# Antibody Fv changes against the MJ1316 RNA cyclic group end recognition domain-containing protein

The target is the archaeal MJ1316 RNA cyclic group end recognition domain-containing protein.

Target sequence: MVYPREVLNKFKWTDGESLDDATIWYIHRGSPGDIMAISGRRIKNLGPGFFEVDDATIPYHRILRIEYRGEVVFDKEVESARQEKDSTTQQ

Starting Fv, with heavy (H:) and light (L:) chains each numbered sequentially: VH: EVQLVQSGAEVKKPGSSVKVSCKASGGTISNYAVSWVRQAPGQGLEWMGGIIPSGDVTNYAQKFQGRVTITADESTSTAYMELSSLRSEDTAVYYCARGKFDGGSLGIPFDSWGQGTLVTVSS VL: NFMLTQPHSVSESPGKTVTISCTRSSGSIGSYGVYWYQQRPGSAPTTVIYRNDKRPSGVPDRFSGSIDSSSNSASLTISGLKTEDEADYYCQSYGRTSGGQVFGGGTKLTVL

This is the structural model for those sequences.
């Protein structure tokens, strides 16, 4: 199981990686389509259950997708489908 | 409804740069994606890149990485695409298109297109 | 990355029905949404179908979209063809790769 908090912390704390190279999509009521996308450099803090952007506090479970250096590294819909496949004994 | 009005046609020499503007009227570009799509004569549509101004997000197609710069000015509701090191193969109509996230698939369908800007690159 | 393959051209008579296919080379066709654009000669594209089968306001209901998971393809169907439907049609979809918006090669519809 892949968690967005672990992905973002990996980029922040691993030598050679940078949160600045990430893009985060999350649920945001009031935006067109109720989704916001931000550059990882806009993240001020990675808290235990939330991350901070500008003056807002966003729970990690609102994250729908994370892209990093041109690759999708987290996608909530794809991850959910992957877990369903992995939990069934299909060949 | 939002209307996207692009800057006029340009004729450029190889090796130069072009900057095309796309102004939204009757709406905003804040919290929307603005994409740039080009179409060479007799050819199909090709996505070049896009910007989400309010999130400080830009993405470029790999083919154009290093040559394209997409920017926006939210105060004037205007997006810009600059393509450098122009070659004859860059002769095309350049379109801007605005879209919002498709919540079901996280896609960005285009709900409005600019009229297109012909850029001709010739020796 | 993936490709979307469309027939180069299709033709049909006024009043009849035409179907334009869009086959995805990798990844499930339905997972990322399929979008269809109409481009008349000399004009910018306009959206005729979004998210597989939905019509924007102002698009006639004779335009419809569908997905076939078994062939990994999408289809744009135009019934009651009119001469004004003569245009190029493009499908579009997305994938896991960042910046990975992909258009099909386009289909020229001729209304005889």
């Amino acid at each position: 199981m892949v968690y967005p908090r672990e992905v973002l912390n990996k980029f922040k704390w691993t030598d050679g990686e940078s949160l600045d190279d990430a893009t985060i999509w999350y649920i945001h009521r009031g935006s067109p389509g109720d989704i916001m996308a931000i550059s990882g450099r806009r993240i001020k803090n990675l808290g235990p259950g939330f991350f901070e952007v500008d003056d807002a506090t966003i729970p990690y479970h609102r994250i729908l997708r994370i892209e990093y250096r041109g690759e999708v590294v987290f996608d909530k819909e794809v991850e959910s489908a992957r877990q369903e496949k992995d939990s069934t004994t299909q060949q | 409804e939002v209307q996207l009005v692009q800057s006029g046609a340009e004729v450029k020499k190889p090796g130069s740069s072009v900057k095309v503007s796309c102004k939204a009227s009757g709406g905003t570009i804040s919290n929307y994606a603005v994409s740039w799509v080009r179409q060479a004569p007799g050819q199909g549509l090709e996505w070049m890149g896009g910007i989400i101004p309010s999130g400080d997000v830009t993405n470029y197609a790999q083919k154009f990485q290093g040559r394209v710069t997409i920017t926006a000015d939210e105060s004037t509701s205007t997006a810009y695409m600059e393509l450098s090191s122009l070659r004859s193969e860059d002769t095309a109509v350049y379109y801007c298109a605005r879209g919002k996230f498709d919540g079901g698939s996280l896609g960005i369908p285009f709900d409005s297109w600019g009229q297109g800007t012909l850029v001709t690159v010739s020796s | 990355n993936f490709m979307l393959t469309q027939p180069h051209s299709v033709s049909e008579s006024p009043g009849k029905t035409v179907t334009i296919s869009c086959t995805r080379s990798s990844g499930s066709i339905g997972s990322y949404g399929v979008y269809w654009y109409q481009q008349r000669p000399g004009s910018a594209p306009t959206t005729v179908i979004y998210r597989n089968d939905k019509r924007p306001s102002g698009v006639p209901d004779r335009f419809s979209g569908s997905i076939d998971s078994s062939s990994n393809s999408a289809s744009l169907t135009i019934s009651g063809l009119k001469t004004e439907d003569e245009a190029d049609y493009y499908c579009q979809s997305y994938g896991r790769t960042s910046g990975g918006q992909v258009f099909g090669g386009g289909t020229k519809l001729t209304v005889l």

All structures and outcomes here are predicted, and none rests on measured binding.

## H:F101Y + L:R96W

Under H:F101Y + L:R96W, interaction with the target is predicted to be disfavored relative to the starting design. There, H:Phe101 in CDR-H3 lies against a hydrophobic strand patch of target Trp25, Ile35 and Ala37, while L:Arg96 in CDR-L3 hydrogen-bonds to the backbone of target Val72. The candidate cannot be placed reliably, so neither the added hydroxyl nor the lost arginine can be singled out.

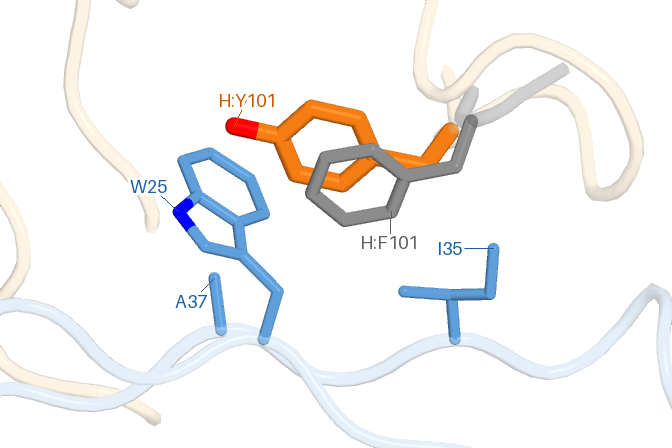
H:F101Y, with the old side chain gray and the new one orange, beside target Trp25, Ile35 and Ala37 in blue. The close-ups each come from a single predicted structure, whose polar contacts are dashed; a bond that most other predictions lack is treated as absent in the text.

## H:F101W + L:T97F

Think of H:F101W + L:T97F as a predicted downgrade to binding. It enlarges the ring on the hydrophobic patch and adds another in CDR-L3, where L:Thr97 only grazes target Gly70 and Val72. Crowding is plausible, but no dependable binding geometry emerges to confirm it.

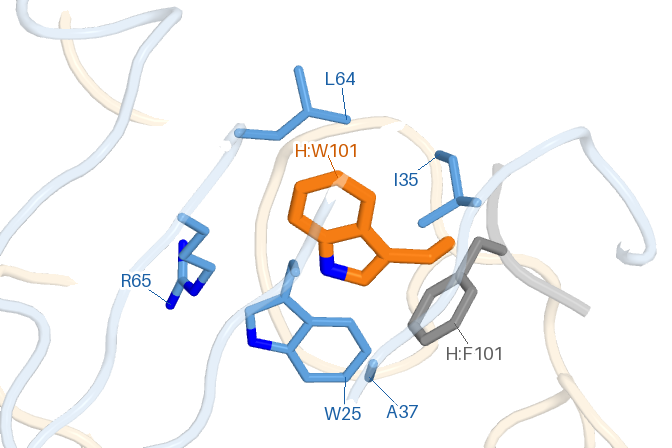
H:F101W with target Trp25, Ile35, Ala37, Leu64 and Arg65.

## H:V57N + H:F101R

The computed outcome of H:V57N + H:F101R is a loss of binding. H:Val57 in CDR-H2 normally rests on target Thr23, Ala37 and Ile38. Both changes put polar groups on largely nonpolar strand surfaces, probably a poor match, although the new contacts are uncertain.

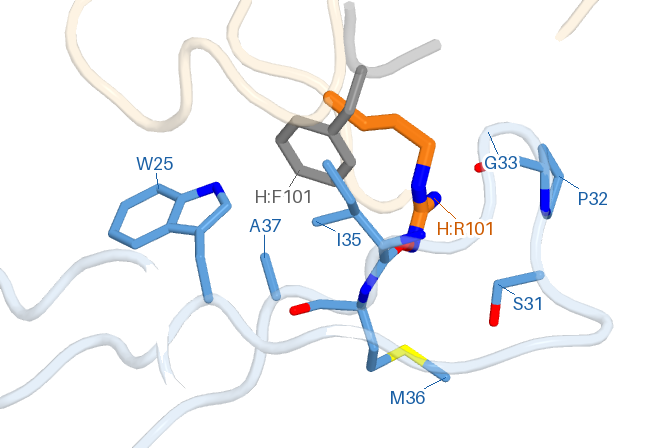
H:F101R with target Trp25, Ile35, Met36 and Ala37.

## H:K100Y + H:F101I

H:K100Y + H:F101I is predicted to be favorable for binding and becomes the best design so far. H:Tyr100 keeps the lysine's contact with target Pro32, and aromatic rings generally stack well on proline. H:Ile101 retains target Ile35 and trades Trp25 and Ala37 for Met36, suggesting that this patch needs no aromatic partner. Either CDR-H3 change could supply the gain.

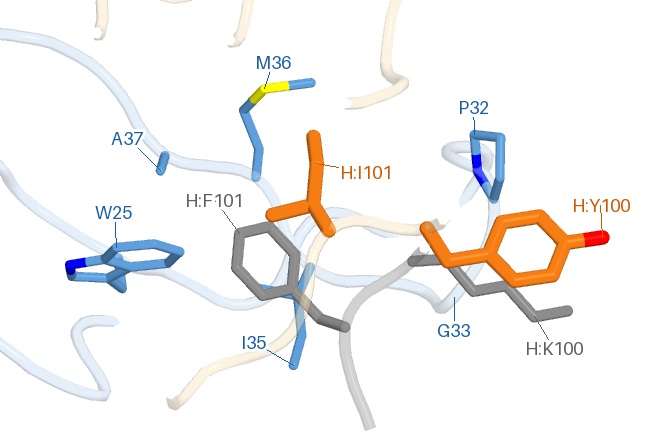
H:K100Y + H:F101I with target Trp25, Pro32, Ile35, Met36 and Ala37.

## H:V57S + L:R96S

If H:V57S + L:R96S is made in this binder, predicted binding goes down sharply. In the best design so far, H:Val57 contacts target Thr23 and Ile38, and L:Arg96 has a backbone hydrogen bond with target Arg65. The candidate's placement is unresolved. Like asparagine, serine at H:57 may sacrifice nonpolar packing, but neither is tested alone.

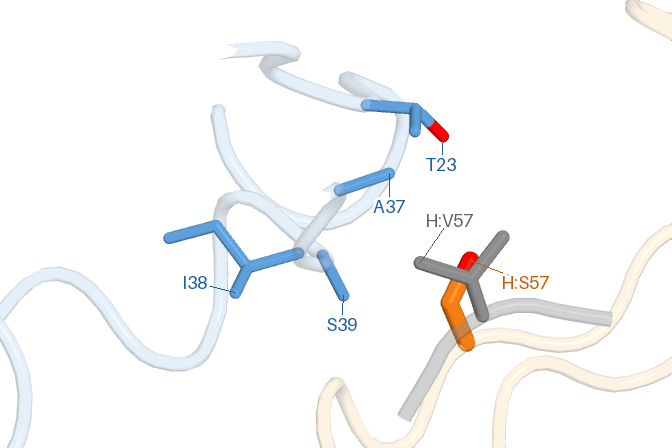
H:V57S with target Thr23, Ala37, Ile38 and Ser39.

## H:I52F + L:S98L

Modelling H:I52F + L:S98L suggests essentially unchanged binding, and the pair is not kept. H:Phe52 in CDR-H2 settles against target Met36 and Ala37, which the isoleucine only brushes. L:Leu98 reaches target Trp25 but gives up the serine's hydrogen bond to Glu67. Elsewhere, H:Leu106 gains target Trp25 and Ile35, L:Thr97 gains Glu67, and H:Asn31 loses Ser31. The gains and losses may cancel.

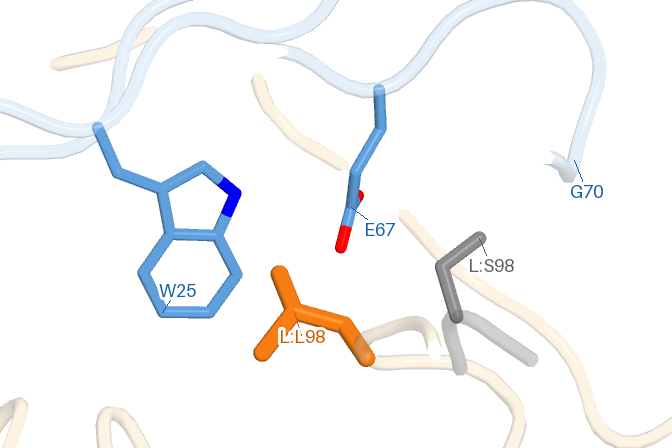
L:S98L with target Trp25, Glu67 and Gly70.

## H:I101Y + H:L106F

Under H:I101Y + H:L106F, interaction with the target is expected to be strongly disfavored. Beforehand, H:Ile101 sits on target Ile35 and Met36, and H:Leu106 lightly touches Trp25. Two added rings in CDR-H3 may overfill this area, though the candidate yields no reliable complex to inspect.

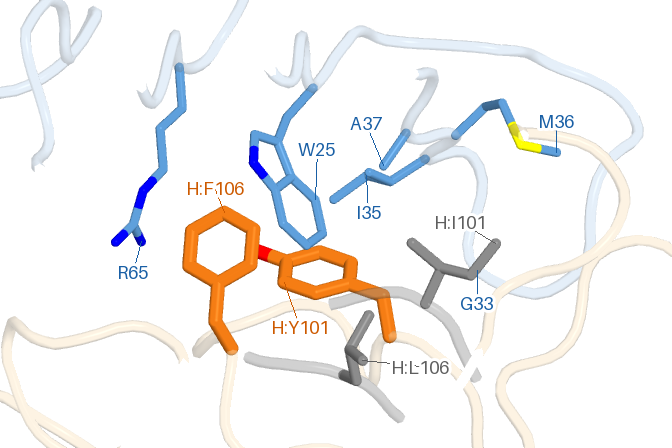
H:I101Y + H:L106F laid onto the earlier design's pose, with target Trp25, Ile35, Met36 and Arg65.

## H:N31L + H:G55V

Think of H:N31L + H:G55V as a large downgrade to predicted binding. H:Asn31 in CDR-H1 meets target loop residues Ser31 and Pro32, while H:Gly55 in CDR-H2 hydrogen-bonds backbone to backbone with target Ser39. A branched side chain could obstruct that close approach, but the new arrangement is uncertain and H:N31L may contribute.

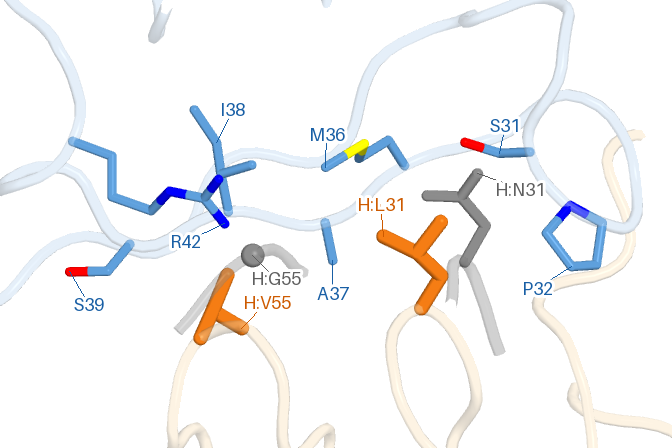
H:N31L + H:G55V with target Ser31, Pro32, Ile38 and Ser39.

## H:G103R + L:G100Q

The modelled outcome of H:G103R + L:G100Q is a gain in binding, and both changes are carried forward. H:Gly103 in CDR-H3 only skims target Trp25, Ile35 and Arg65, whereas H:Arg103 lies against Ile35, with no salt bridge. H:Tyr100 adds target Gly33, H:Ile101 adds Ala37 and H:Leu106 adds Leu64, while H:Asn31 loses Pro32. This suggests a better-seated CDR-H3. Neither residue at L:100 makes lasting target contact, although an indirect effect remains possible.

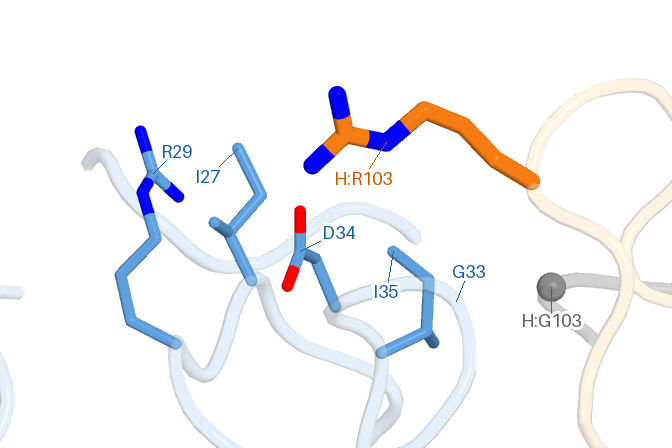
H:G103R, with the old binder laid onto the new pose, near target Ile27, Arg29, Asp34 and Ile35.

## H:D56K + L:S98F

H:D56K + L:S98F is predicted to be strongly unfavorable for binding. H:Lys56 in CDR-H2 still contacts target Arg42 but loses the aspartate's backbone hydrogen bond with Arg41, and these two helix arginines probably repel its positive charge. L:Phe98 keeps target Trp25 and the backbone hydrogen bond with Glu67, but lacks the serine's second bond to that residue. H:Asn31 regains target Pro32, which apparently does not compensate.

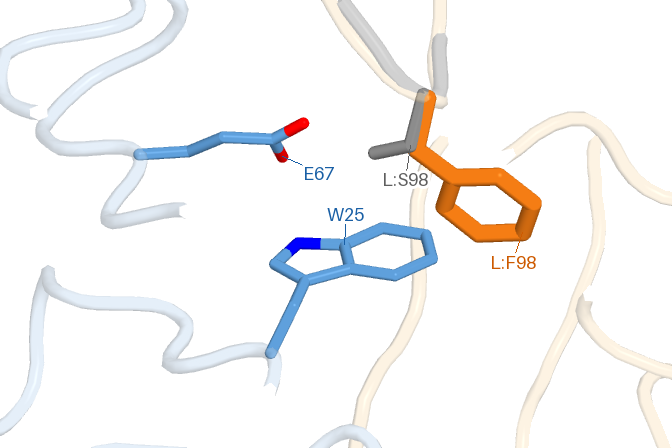
L:S98F with target Trp25 and Glu67.

## H:S54G + L:T97V

If H:S54G + L:T97V is made, computed binding stays about level, and the best design so far stands. H:Gly54 in CDR-H2 preserves the backbone hydrogen bond with target Arg42, so the serine hydroxyl appears dispensable. L:Val97 grazes only target Gly70, where the threonine grazes several residues, and H:Ile52 gains contact with target Met36.

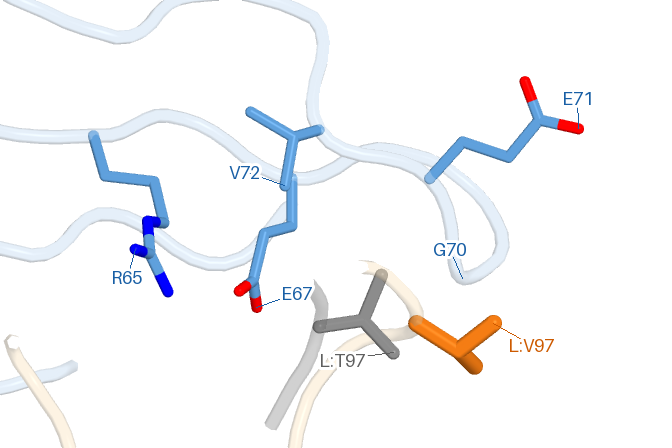
L:T97V with target Arg65, Glu67, Gly70, Glu71 and Val72.

## H:Y100K + H:I101Y

Modelling H:Y100K + H:I101Y suggests much poorer binding. H:Lys100 holds target Pro32 but loses Gly33, and H:Tyr101 holds Trp25 and Ile35 but loses Met36 and Ala37. Although H:Asn31 regains target Pro32, H:Leu106 leaves Leu64 and Arg65, and L:Ser98 leaves Trp25. Tyrosine at H:101 may unseat the loop, consistent with the earlier candidates carrying it, but its effect is not separated from the reversion at H:100.

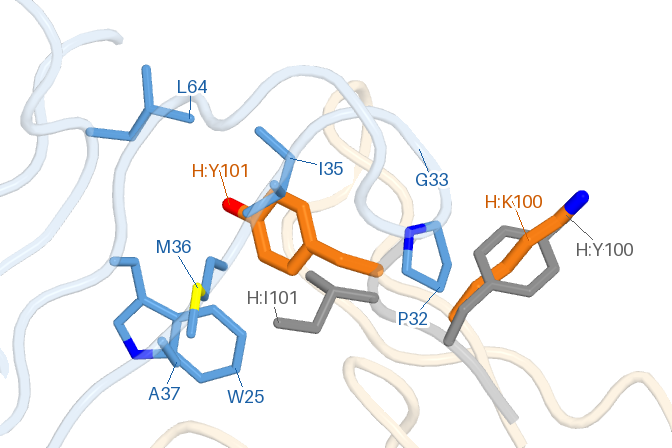
H:Y100K + H:I101Y with target Trp25, Pro32, Gly33, Ile35, Met36 and Ala37.

## H:S54W + H:P109L

Under H:S54W + H:P109L, interaction with the target is predicted to be favored, giving a new best design so far. H:Trp54 keeps the backbone hydrogen bond with target Arg42 and adds packing against Met36, Ile38 and Val53. H:Asp56 gains packing with target Arg41, and H:Asn31 shifts from target Ser31 to Pro32. Covering the hydrophobic patch is the likeliest explanation, since H:109 in CDR-H3 has no persistent target contact before or after. Removing its proline could still alter the loop.

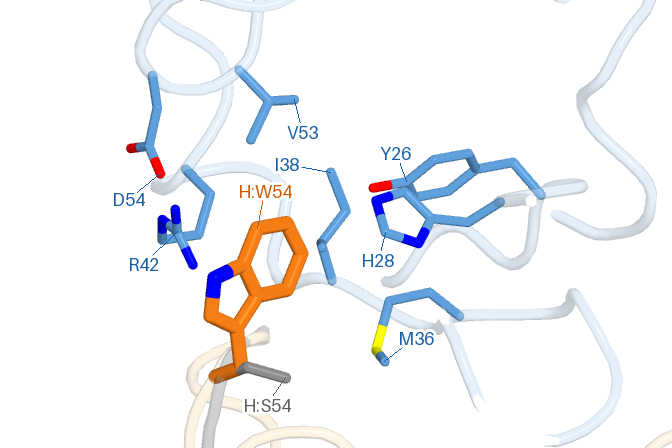
H:S54W with target Met36, Ile38, Arg42 and Val53.

## H:N31Y + H:G55T

Think of H:N31Y + H:G55T as a major downgrade to expected binding. The changes fall on H:Asn31, which contacts target Pro32, and on the glycine bonded to target Ser39. No trustworthy pose results. Threonine branches like valine and may similarly disturb the backbone pairing, though H:31 again changes alongside it.

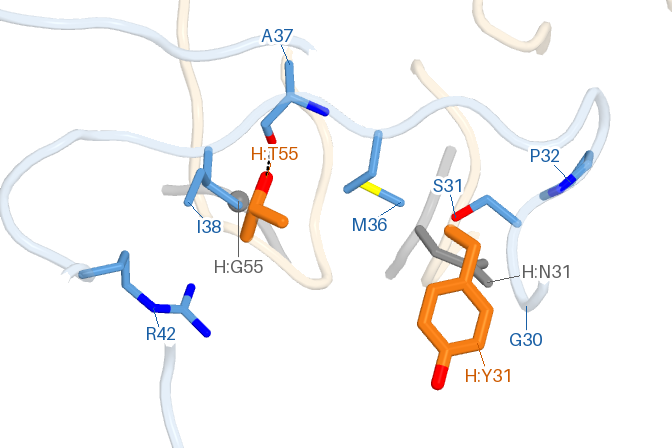
H:N31Y + H:G55T with target Ser31, Pro32, Ile38 and Arg42.

## H:G55I + H:D56Q

The predicted outcome of H:G55I + H:D56Q is a large loss of binding. H:Asp56 lies against target Arg41 and Arg42 and forms a salt bridge with Arg41, which neutral glutamine cannot reproduce. Isoleucine adds bulk at the backbone bond to target Ser39. Both could matter, but the candidate's contacts cannot be assigned.

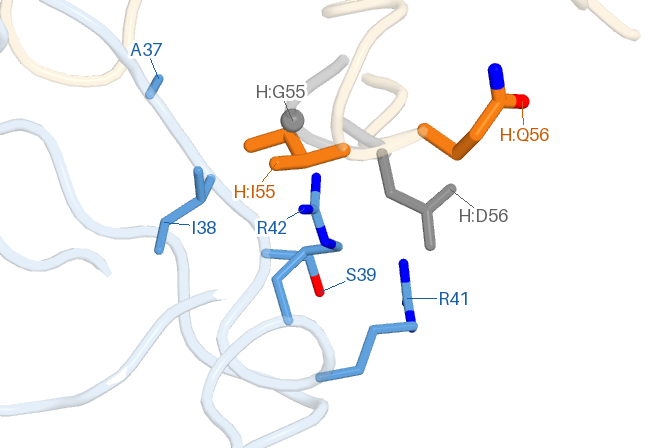
H:G55I + H:D56Q laid onto the earlier design's pose, with target Ser39, Arg41 and Arg42.

## H:G55M + H:S105Q

H:G55M + H:S105Q is computed to be strongly unfavorable for binding, and its position on the target is uncertain. H:Ser105 in CDR-H3 has only glancing contact with target Arg65, so suspicion falls on losing the glycine beside target Ser39. Methionine is unbranched, which suggests that the difficulty extends beyond branching to having a side chain there.

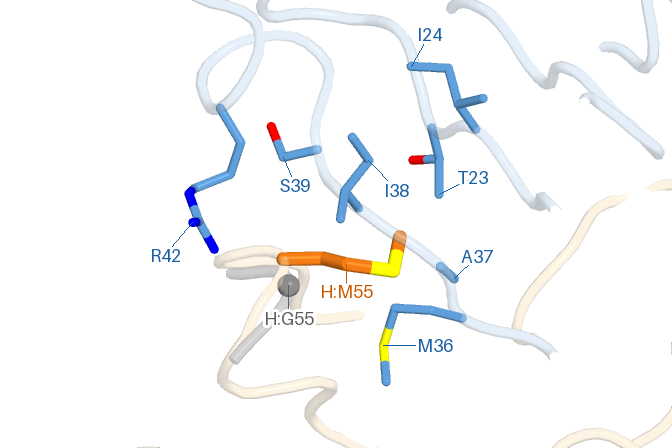
H:G55M laid onto the earlier design's pose, with target Ala37, Ile38, Ser39 and Arg42.

## H:S54W + H:K100Y + H:F101I + H:G103R + H:P109L + L:G100Q

The best design overall combines these changes. It is predicted to bind far better than the starting design, with a confidently modelled interface.

Final sequence: VH: EVQLVQSGAEVKKPGSSVKVSCKASGGTISNYAVSWVRQAPGQGLEWMGGIIPWGDVTNYAQKFQGRVTITADESTSTAYMELSSLRSEDTAVYYCARGYIDRGSLGILFDSWGQGTLVTVSS VL: NFMLTQPHSVSESPGKTVTISCTRSSGSIGSYGVYWYQQRPGSAPTTVIYRNDKRPSGVPDRFSGSIDSSSNSASLTISGLKTEDEADYYCQSYGRTSGQQVFGGGTKLTVL

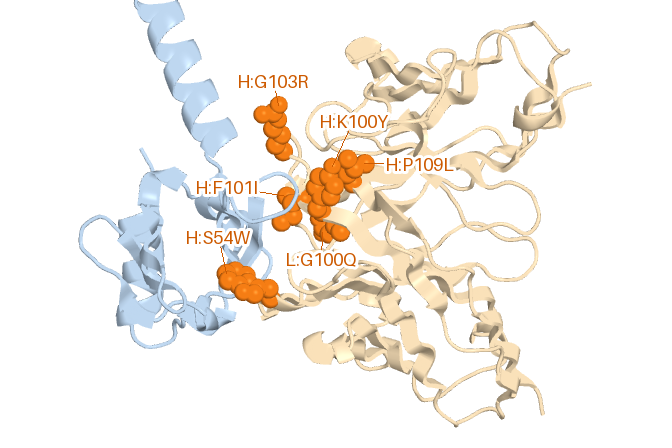
The whole final complex, with the target pale blue, the binder pale orange and side chains that differ from the start as orange spheres.

The predictions favor hydrophobic coverage of the target's strands, though paired changes leave each residue's share an inference. In CDR-H3, they favor aromatic H:Tyr100 on target Pro32 and Gly33, aliphatic H:Ile101 on Trp25 and Ile35 to Ala37, the long H:Arg103 side chain on Ile35, and nonpolar H:Leu106 reaching Leu64 and Arg65. In CDR-H2, they favor a large aromatic at H:54 against target Met36, Ile38 and Val53, and a small hydrophobic residue at H:57.

Polar contacts complete the preferred interface: H:Gly55 pairs with the backbone of target Ser39, acidic H:Asp56 meets Arg41, and the L:Ser98 hydroxyl bonds to Glu67, although added packing may offset its loss. The predictions argue against replacing H:Gly55, removing or reversing the charge at H:56, making H:57 polar, and placing tyrosine, tryptophan or arginine at H:101.